Biochemist: The target is an aromatic-ring-hydroxylating dioxygenase beta subunit: MENFLYKEARLLDNGKYLQWLELCADDIHYWMPGIEDRQRRDPAGTYGPERMAYFDHDRRLLKERAQHLEHPAAWSQDPPIRHLHVVSNVEVIPAGTPRNLDVHSVLILYSSRFENERHTLYARREDRLRRLKDGSLRIARRTILLQDSTLPAPSINTFL

The starting design is a 68-residue minibinder: GEEEALRILRERERILANQIDLYAGLYAFAVAIGDEEKQRRMLRKLRRAVRVFVENRRETIREAEAAQ

Structure prediction before any mutation:
């Protein structure tokens, strides 16, 4: 399990976003909801399908993002931001079927460009991984729960 | 409370700003490569995000005025 996540992190750190997309299932749901700091008793504050999200993407949109990030015409990324994905606290939970695994992890994403553009993002990830017949894994669902109340940067120019 | 509502509205504004930046970049990329179908899809997403941003901004102003 950790080797899969470390391979993913290496692909993303090397800007191989189209290769990263090959690790995604055809039906992937990639979701990063807003962190609404509500009081504990507020029913709207627990979680819900109506929560606004930084990302709520299917594979088609992830492909369009990957194509953009890798294409030379993406000059908003020139020079490219350097990313370092640190993955830890990996927990693997059987998901009720032999082919599905629930995988929780902690992500620290460090991003830098020039001497003065530096950001660190902390998140928990809740993944559903699907094992194919050949034994390989695909990400069928990724939920990204930002630790801070707001993003530290105006945009995210990689995948989490 | 009113303070909680304003915090949520301000967070939503940041989320929407992120979406606008994302879709504007994807739109500009689609223009650069001449992909008309992608241009239309990204423009629709961008226009929706801007519309929701404006609505959220108006609600933020109403909540801030009511708190006075």
């Amino acid at each position: 399990m950790e080797n899969f996540l470390y391979k993913e992190a290496r692909l993303l750190d090397n800007g191989k976003y189209l290769q990263w997309l090959e690790l995604c299932a055809d039906d992937i749901h990639y979701w990063m909801p807003g962190i609404e700091d509500r009081q504990r008793r507020d029913p709207a504050g627990t979680y819900g399908p109506e929560r606004m999200a930084y990302f709520d993407h299917d594979r088609r949109l992830l492909k369009e993002r990957a194509q953009h990030l890798e294409h030379p015409a993406a000059w908003s990324q020139d020079p490219p931001i350097r990313h370092l994905h640190v993955v830890s606290n990996v927990e693997v939970i059987p998901a009720g079927t032999p082919r599905n695994l629930d995988v929780h992890s902690v992500l620290i994403l460090y991003s830098s460009r020039f001497e003065n553009e530096r950001h660190t993002l902390y998140a928990r990830r809740e993944d559903r991984l699907r094992r194919l017949k050949d034994g390989s894994l695909r990400i069928a669902r990724r939920t990204i729960l930002l630790q801070d109340s707001t993003l530290p940067a105006p945009s995210i120019n990689t995948f989490l | 409370g009113e303070e909680e509502a304003l915090r949520i509205l301000r967070e939503r504004e940041r989320i929407l700003a992120n979406q606008i930046d994302l879709y504007a970049g994807l739109y500009a990329f689609a223009v650069a490569i001449g992909d008309e179908e992608k241009q239309r899809r990204m423009l629709r997403k961008l226009r929706r995000a801007v519309r929701v941003f404006v609505e959220n901004r108006r609600e933020t102003i109403r909540e801030a005025e009511a708190a006075q």

How does it sit?

Structural biologist: Its first helix supplies most of the interface, with I15 against target G34 and M52 to Y54, and L22, L26 and F29 along the target helix carrying R65 and H68. Its second helix meets target R60, L61, E64 and Q67. All structures and outcomes here are computed rather than measured, and may be mistaken.

Biochemist: Each step is compared with the parent, the best design so far. What about R to K at position 14 with L to F at position 22?

Structural biologist: The pair scores below the parent and is dropped. K14 keeps arginine's contact with target T150. F22 retains target F55 and R65 and also reaches H57 and L61, so the contacts don't explain the decline.

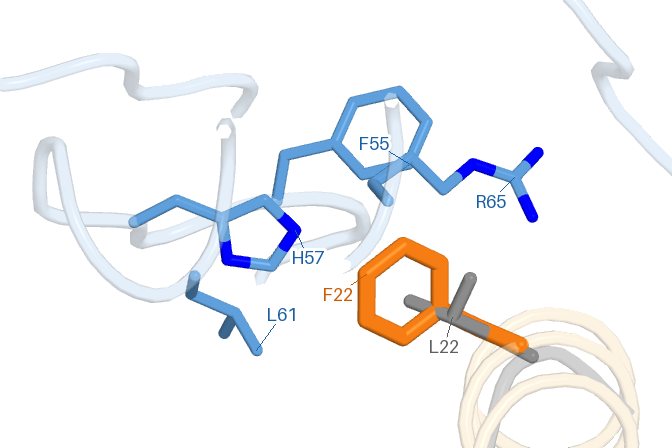
L to F at position 22, with the old side chain gray, the new one orange, and target F55, H57, L61 and R65 blue. In every panel, a dashed line is a polar contact in that particular model; the text counts only contacts that most of the models share.

Biochemist: And K to R at position 38?

Structural biologist: That is computed to be favorable and becomes the parent. Like lysine, arginine lies against target E64 and hydrogen-bonds to Q67, but it adds a salt bridge to E64. Its broad charged group may engage both more readily in this design.

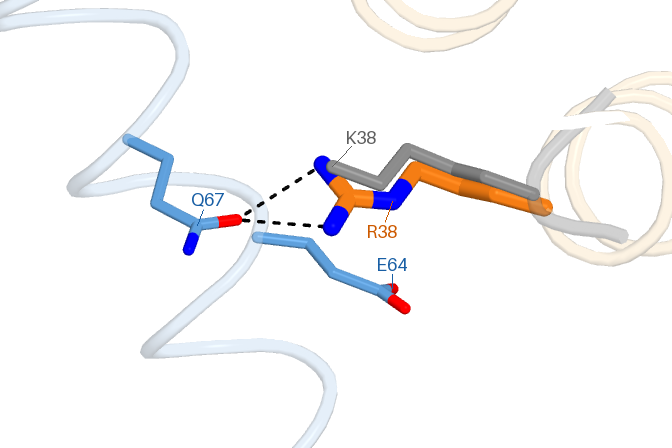
K to R at position 38, with target E64 and Q67.

Biochemist: R to K at position 7, with L to M at position 22?

Structural biologist: They score level with the parent, which stays. K7 loses arginine's hydrogen bond to the backbone of target D37, while M22 adds target H57 to F55 and R65. The effects may cancel, or both be small.

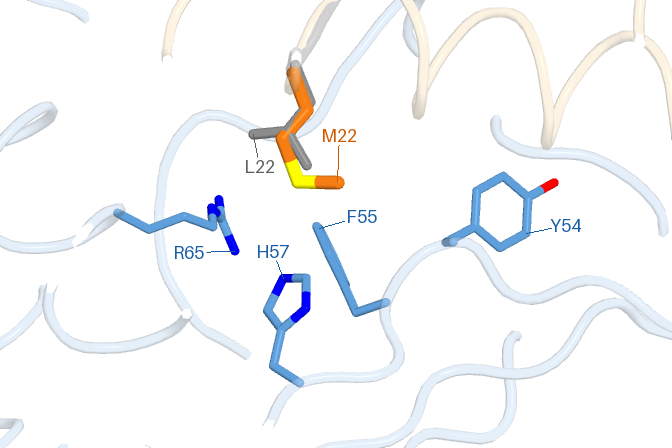
L to M at position 22, with target F55, H57 and R65.

Biochemist: What comes of E to L at position 11 and N to V at position 18?

Structural biologist: They are predicted to stabilize the complex, and both carry forward. E11 makes hydrogen bonds to target S149 and the D37 backbone, but puts its charge near that aspartate's. L11 instead rests on target G34, E36 and T150. V18 keeps target Y54 and gives up L151. Less repulsion and less buried polarity could explain the gain, though neither substitution can be credited alone.

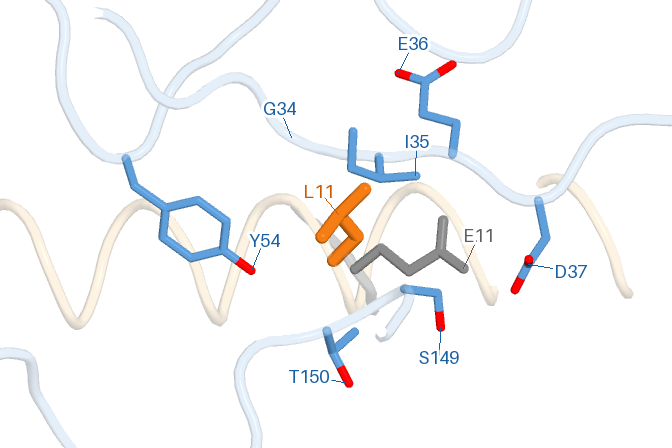
E to L at position 11, with target G34, E36, D37, S149 and T150.

Biochemist: I to V at position 15, plus R to Q at position 41?

Structural biologist: The calculation disfavors them, so neither is kept. V15 still touches target M52, A53 and Y54, with less bulk. Q41 replaces a like-charge approach to target R60 with a hydrogen bond, but forfeits the salt bridge to E64. Looser packing or the missing bridge could be responsible.

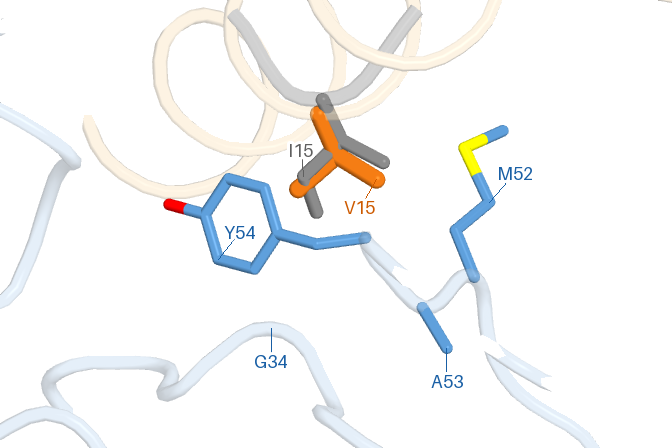
I to V at position 15, with target M52, A53 and Y54.

Biochemist: How about R to K at position 14 with F to Y at position 29?

Structural biologist: The prediction hardly moves, and the parent stands. In this parent, R14 hydrogen-bonds to the target backbone at L151 and A153; lysine keeps the A153 bond. Y29 holds target Q67, H68 and H71 but not A73. Lysine's apparent tolerance casts suspicion on F22 in the first step, although the parents differ.

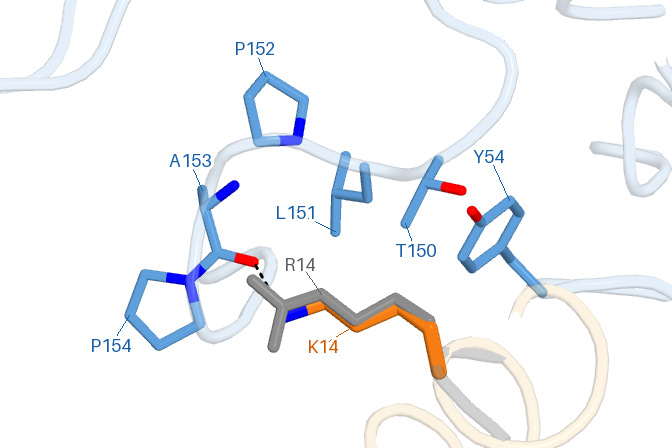
R to K at position 14, with target T150, L151 and A153.

Biochemist: I to L at position 33?

Structural biologist: It is computed to be neutral and isn't adopted. Either side chain only grazes target H71.

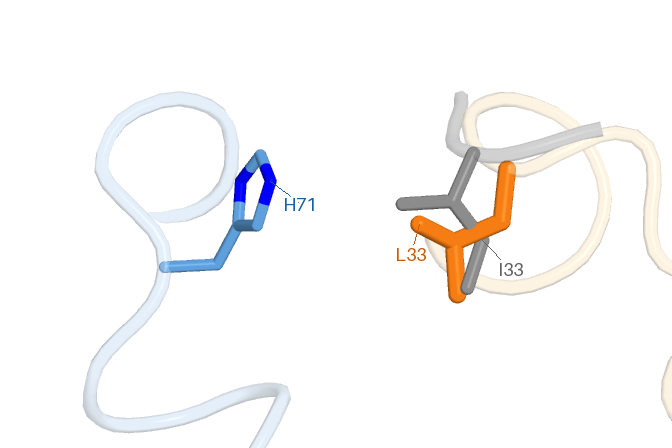
I to L at position 33, with target H71.

Biochemist: What does L to E at position 22 do?

Structural biologist: It scores about the same, so leucine stays. Glutamate keeps target F55, hydrogen-bonds to H57 and forms a salt bridge with R65. Those bonds may just repay the cost of stripping water from a charge.

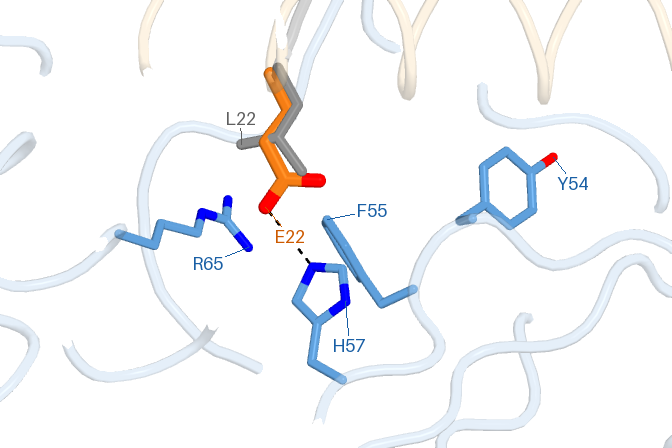
L to E at position 22, with target F55, H57 and R65.

Biochemist: I to M at position 15, with V to L at position 52?

Structural biologist: By the model, that design is about as likely to bind, and the parent remains. Flexible, nonpolar methionine preserves isoleucine's contacts and adds target G34. L52 loses valine's faint contact with target M52.

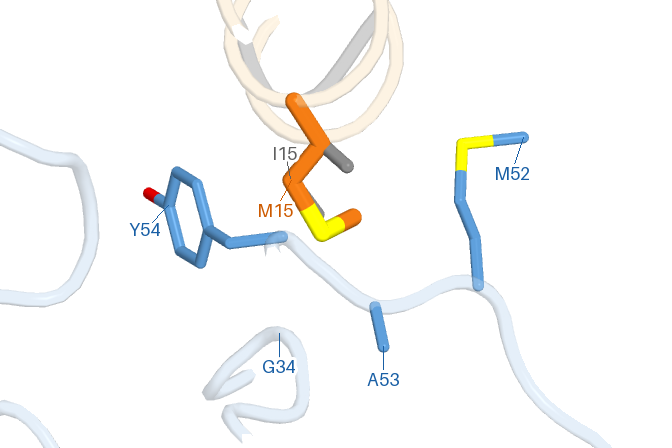
I to M at position 15, with target G34, M52, A53 and Y54.

Biochemist: And R to V at position 38, with V to Y at position 52?

Structural biologist: The calculation has no preference, so neither carries forward. V38 still touches target E64 but loses the salt bridge and the Q67 hydrogen bond, while Y52 finds no lasting partner. Given arginine's earlier gain, the contacts don't explain this tie; its bonds appear dispensable here.

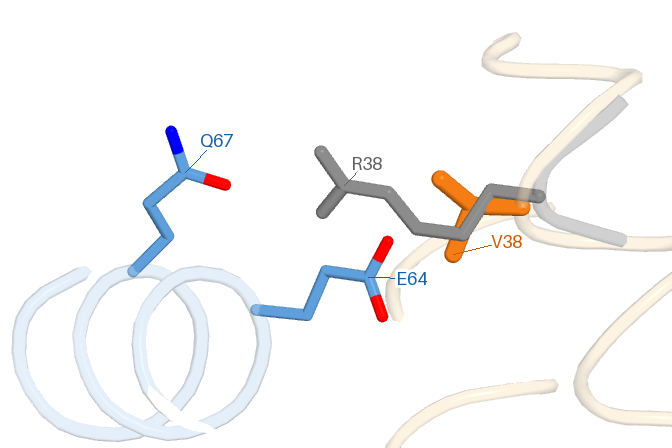
R to V at position 38, with target E64 and Q67.

Biochemist: D to Q at position 21, together with L to N at position 26?

Structural biologist: The pair scores far below the parent and is discarded. Position 21 only skims the target near S155 either way. L26 lies against target R65 and H68, whereas asparagine keeps only H68. Losing nonpolar cover there is a plausible cause, but this step doesn't isolate it.

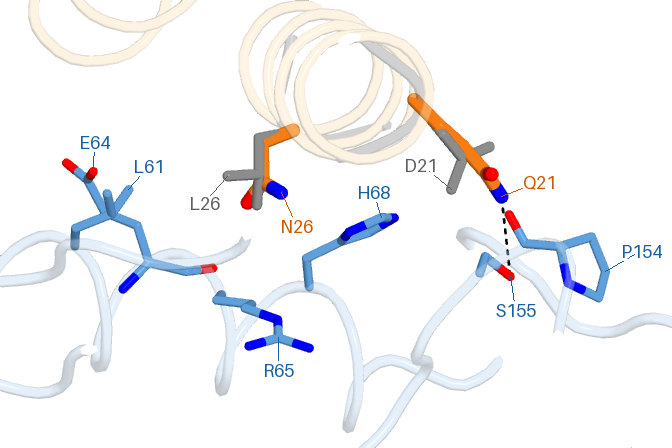
L to N at position 26 and D to Q at position 21, with target R65, H68, P154 and S155.

Biochemist: V to F at position 52?

Structural biologist: No real change is predicted, and valine stays. It just brushes target M52, and the ring makes no stable contact.

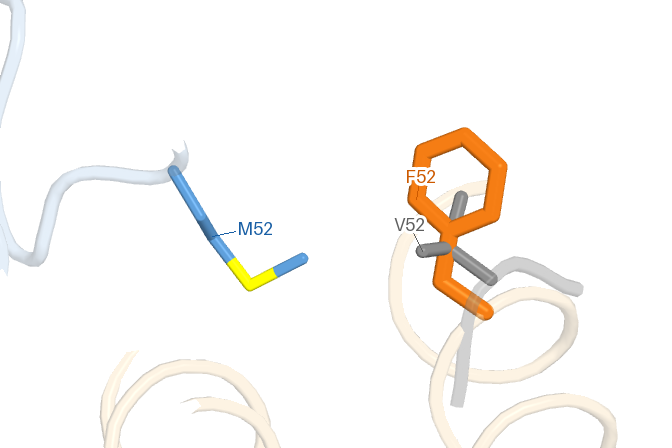
V to F at position 52, with target M52.

Biochemist: What happens with I to E at position 15?

Structural biologist: It is predicted to destabilize the complex and is set aside. Glutamate keeps target Y54 but leaves M52 and A53 for G34 and I35, hydrogen-bonding to the I35 backbone, and the binder shifts. A charge probably suits this largely nonpolar patch poorly.

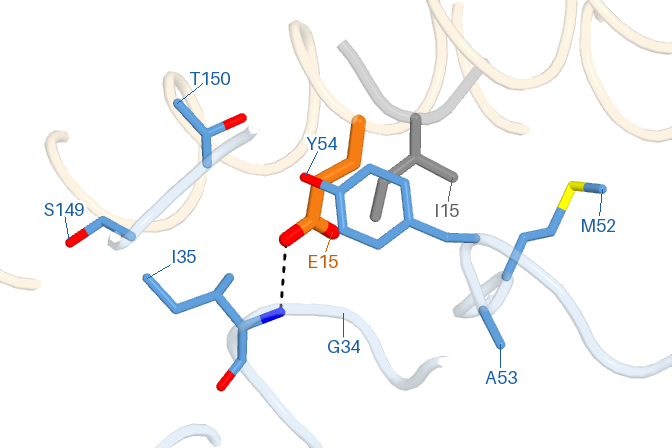
I to E at position 15, with target G34, I35, M52, A53 and Y54.

Biochemist: G to S at position 1?

Structural biologist: It scores alongside the parent and isn't kept. Neither residue engages the target consistently from this terminal loop.

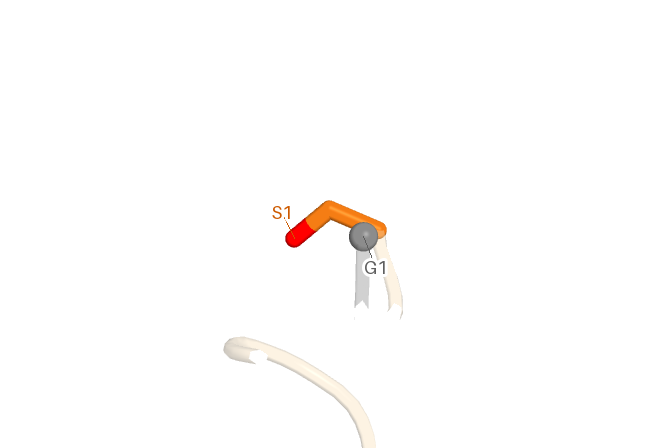
G to S at position 1, with no target residue near enough to draw.

Biochemist: And L to W at position 16?

Structural biologist: That is computed to be unfavorable, so leucine remains. Both touch target M52, but with tryptophan, binder L11 loses target T150 and binder M42 loses target L61. The bulky ring may disturb how the helices settle.

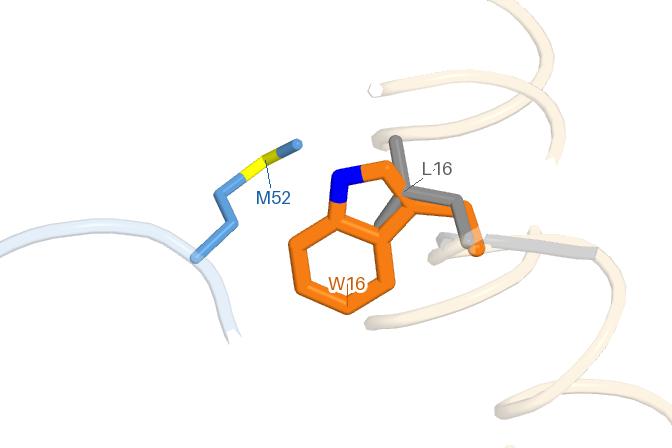
L to W at position 16, with target M52.

Biochemist: I to W at position 15, with L to K at position 16?

Structural biologist: That design is much less likely to bind, by the model, and is dropped. W15 gains target G34, I35 and a hydrogen bond to Y54 but loses A53, while K16 nearly lets go of target M52. Crowding, lost nonpolar contact or both could be at work.

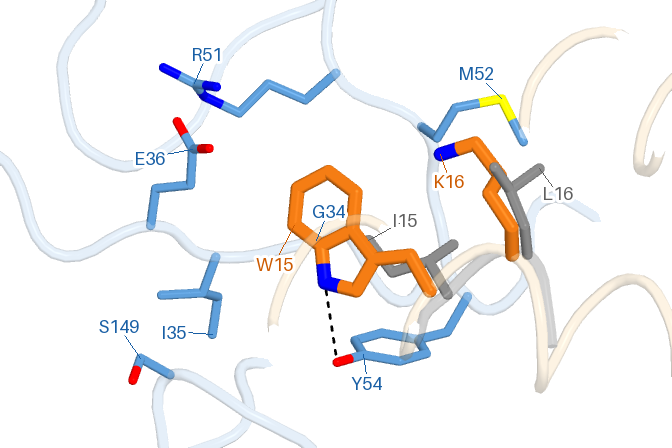
I to W at position 15 and L to K at position 16, with target G34, I35, M52 and Y54.

Biochemist: What about L to M at position 11?

Structural biologist: It is neither favored nor disfavored by the calculation, and the parent holds. Methionine keeps target E36 but not G34 or T150, suggesting that being nonpolar matters more here than the exact fit.

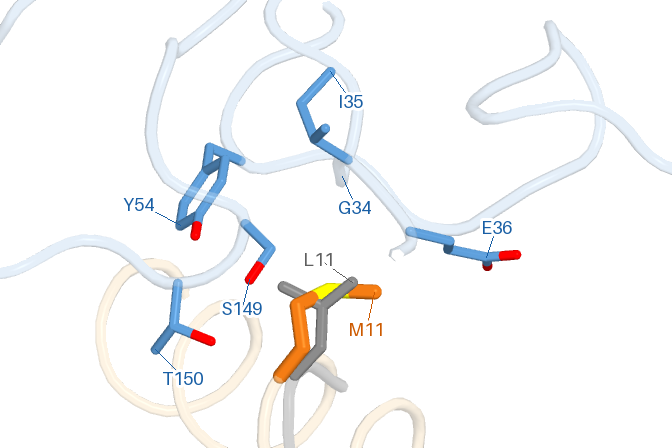
L to M at position 11, with target G34, E36 and T150.

Biochemist: E to G at position 4?

Structural biologist: It scores much like the parent, so glutamate stays. Glycine removes both a salt bridge to target R38 and a like-charge approach to target D42, which may offset each other.

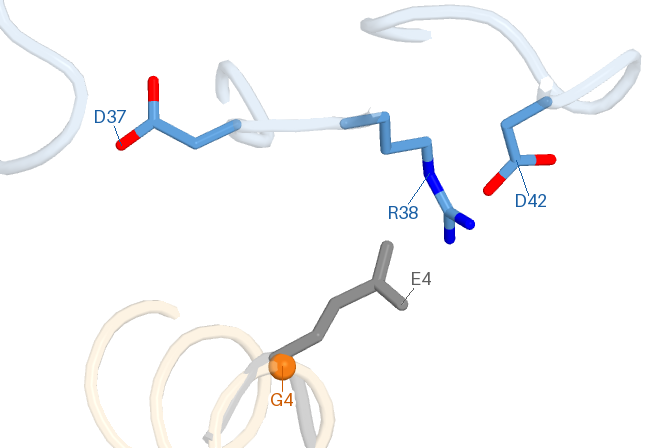
E to G at position 4, with target D37, R38 and D42.

Biochemist: Which design comes out best?

Structural biologist: The one with K to R at position 38, E to L at position 11 and N to V at position 18. It scores far above the start, and its interface is predicted with confidence: GEEEALRILRLRERILAVQIDLYAGLYAFAVAIGDEERQRRMLRKLRRAVRVFVENRRETIREAEAAQ

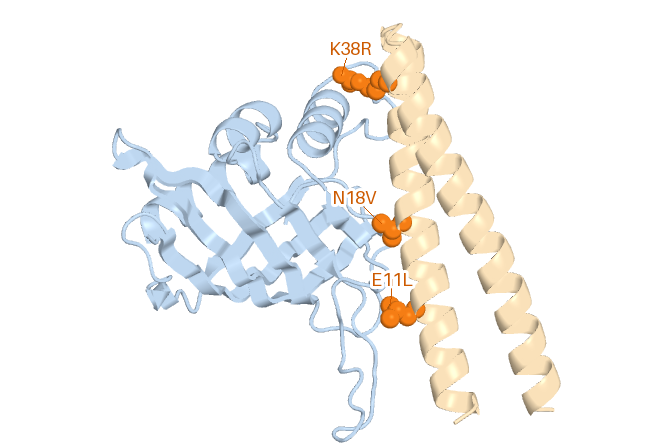
The final complex, with the target pale blue, the binder pale orange and the side chains that differ from the start as orange spheres.

Biochemist: So what does this target want from a binder?

Structural biologist: The predictions favor a mostly nonpolar face on the first helix. That means leucine or methionine at position 11 together with V18, isoleucine or methionine at 15 against target M52 to Y54, and leucine at 16. Farther along, they support leucine at 26 and an aromatic ring at 29, both by target H68. Position 22 accepts leucine, methionine or glutamate.

Polar contacts border that face: binder R14 and Q19 bond to the target backbone, binder R38 and R41 pair with target E64, and binder E37 pairs with target R60. Of these, R38 appears replaceable, and binder positions 1, 4, 33 and 52 seem to matter little.

The predictions argue against glutamate at 15 and tryptophan at 16. From paired substitutions only, they also suggest avoiding valine or tryptophan at 15, lysine at 16, phenylalanine at 22, glutamine at 41, and asparagine at 26 with glutamine at 21.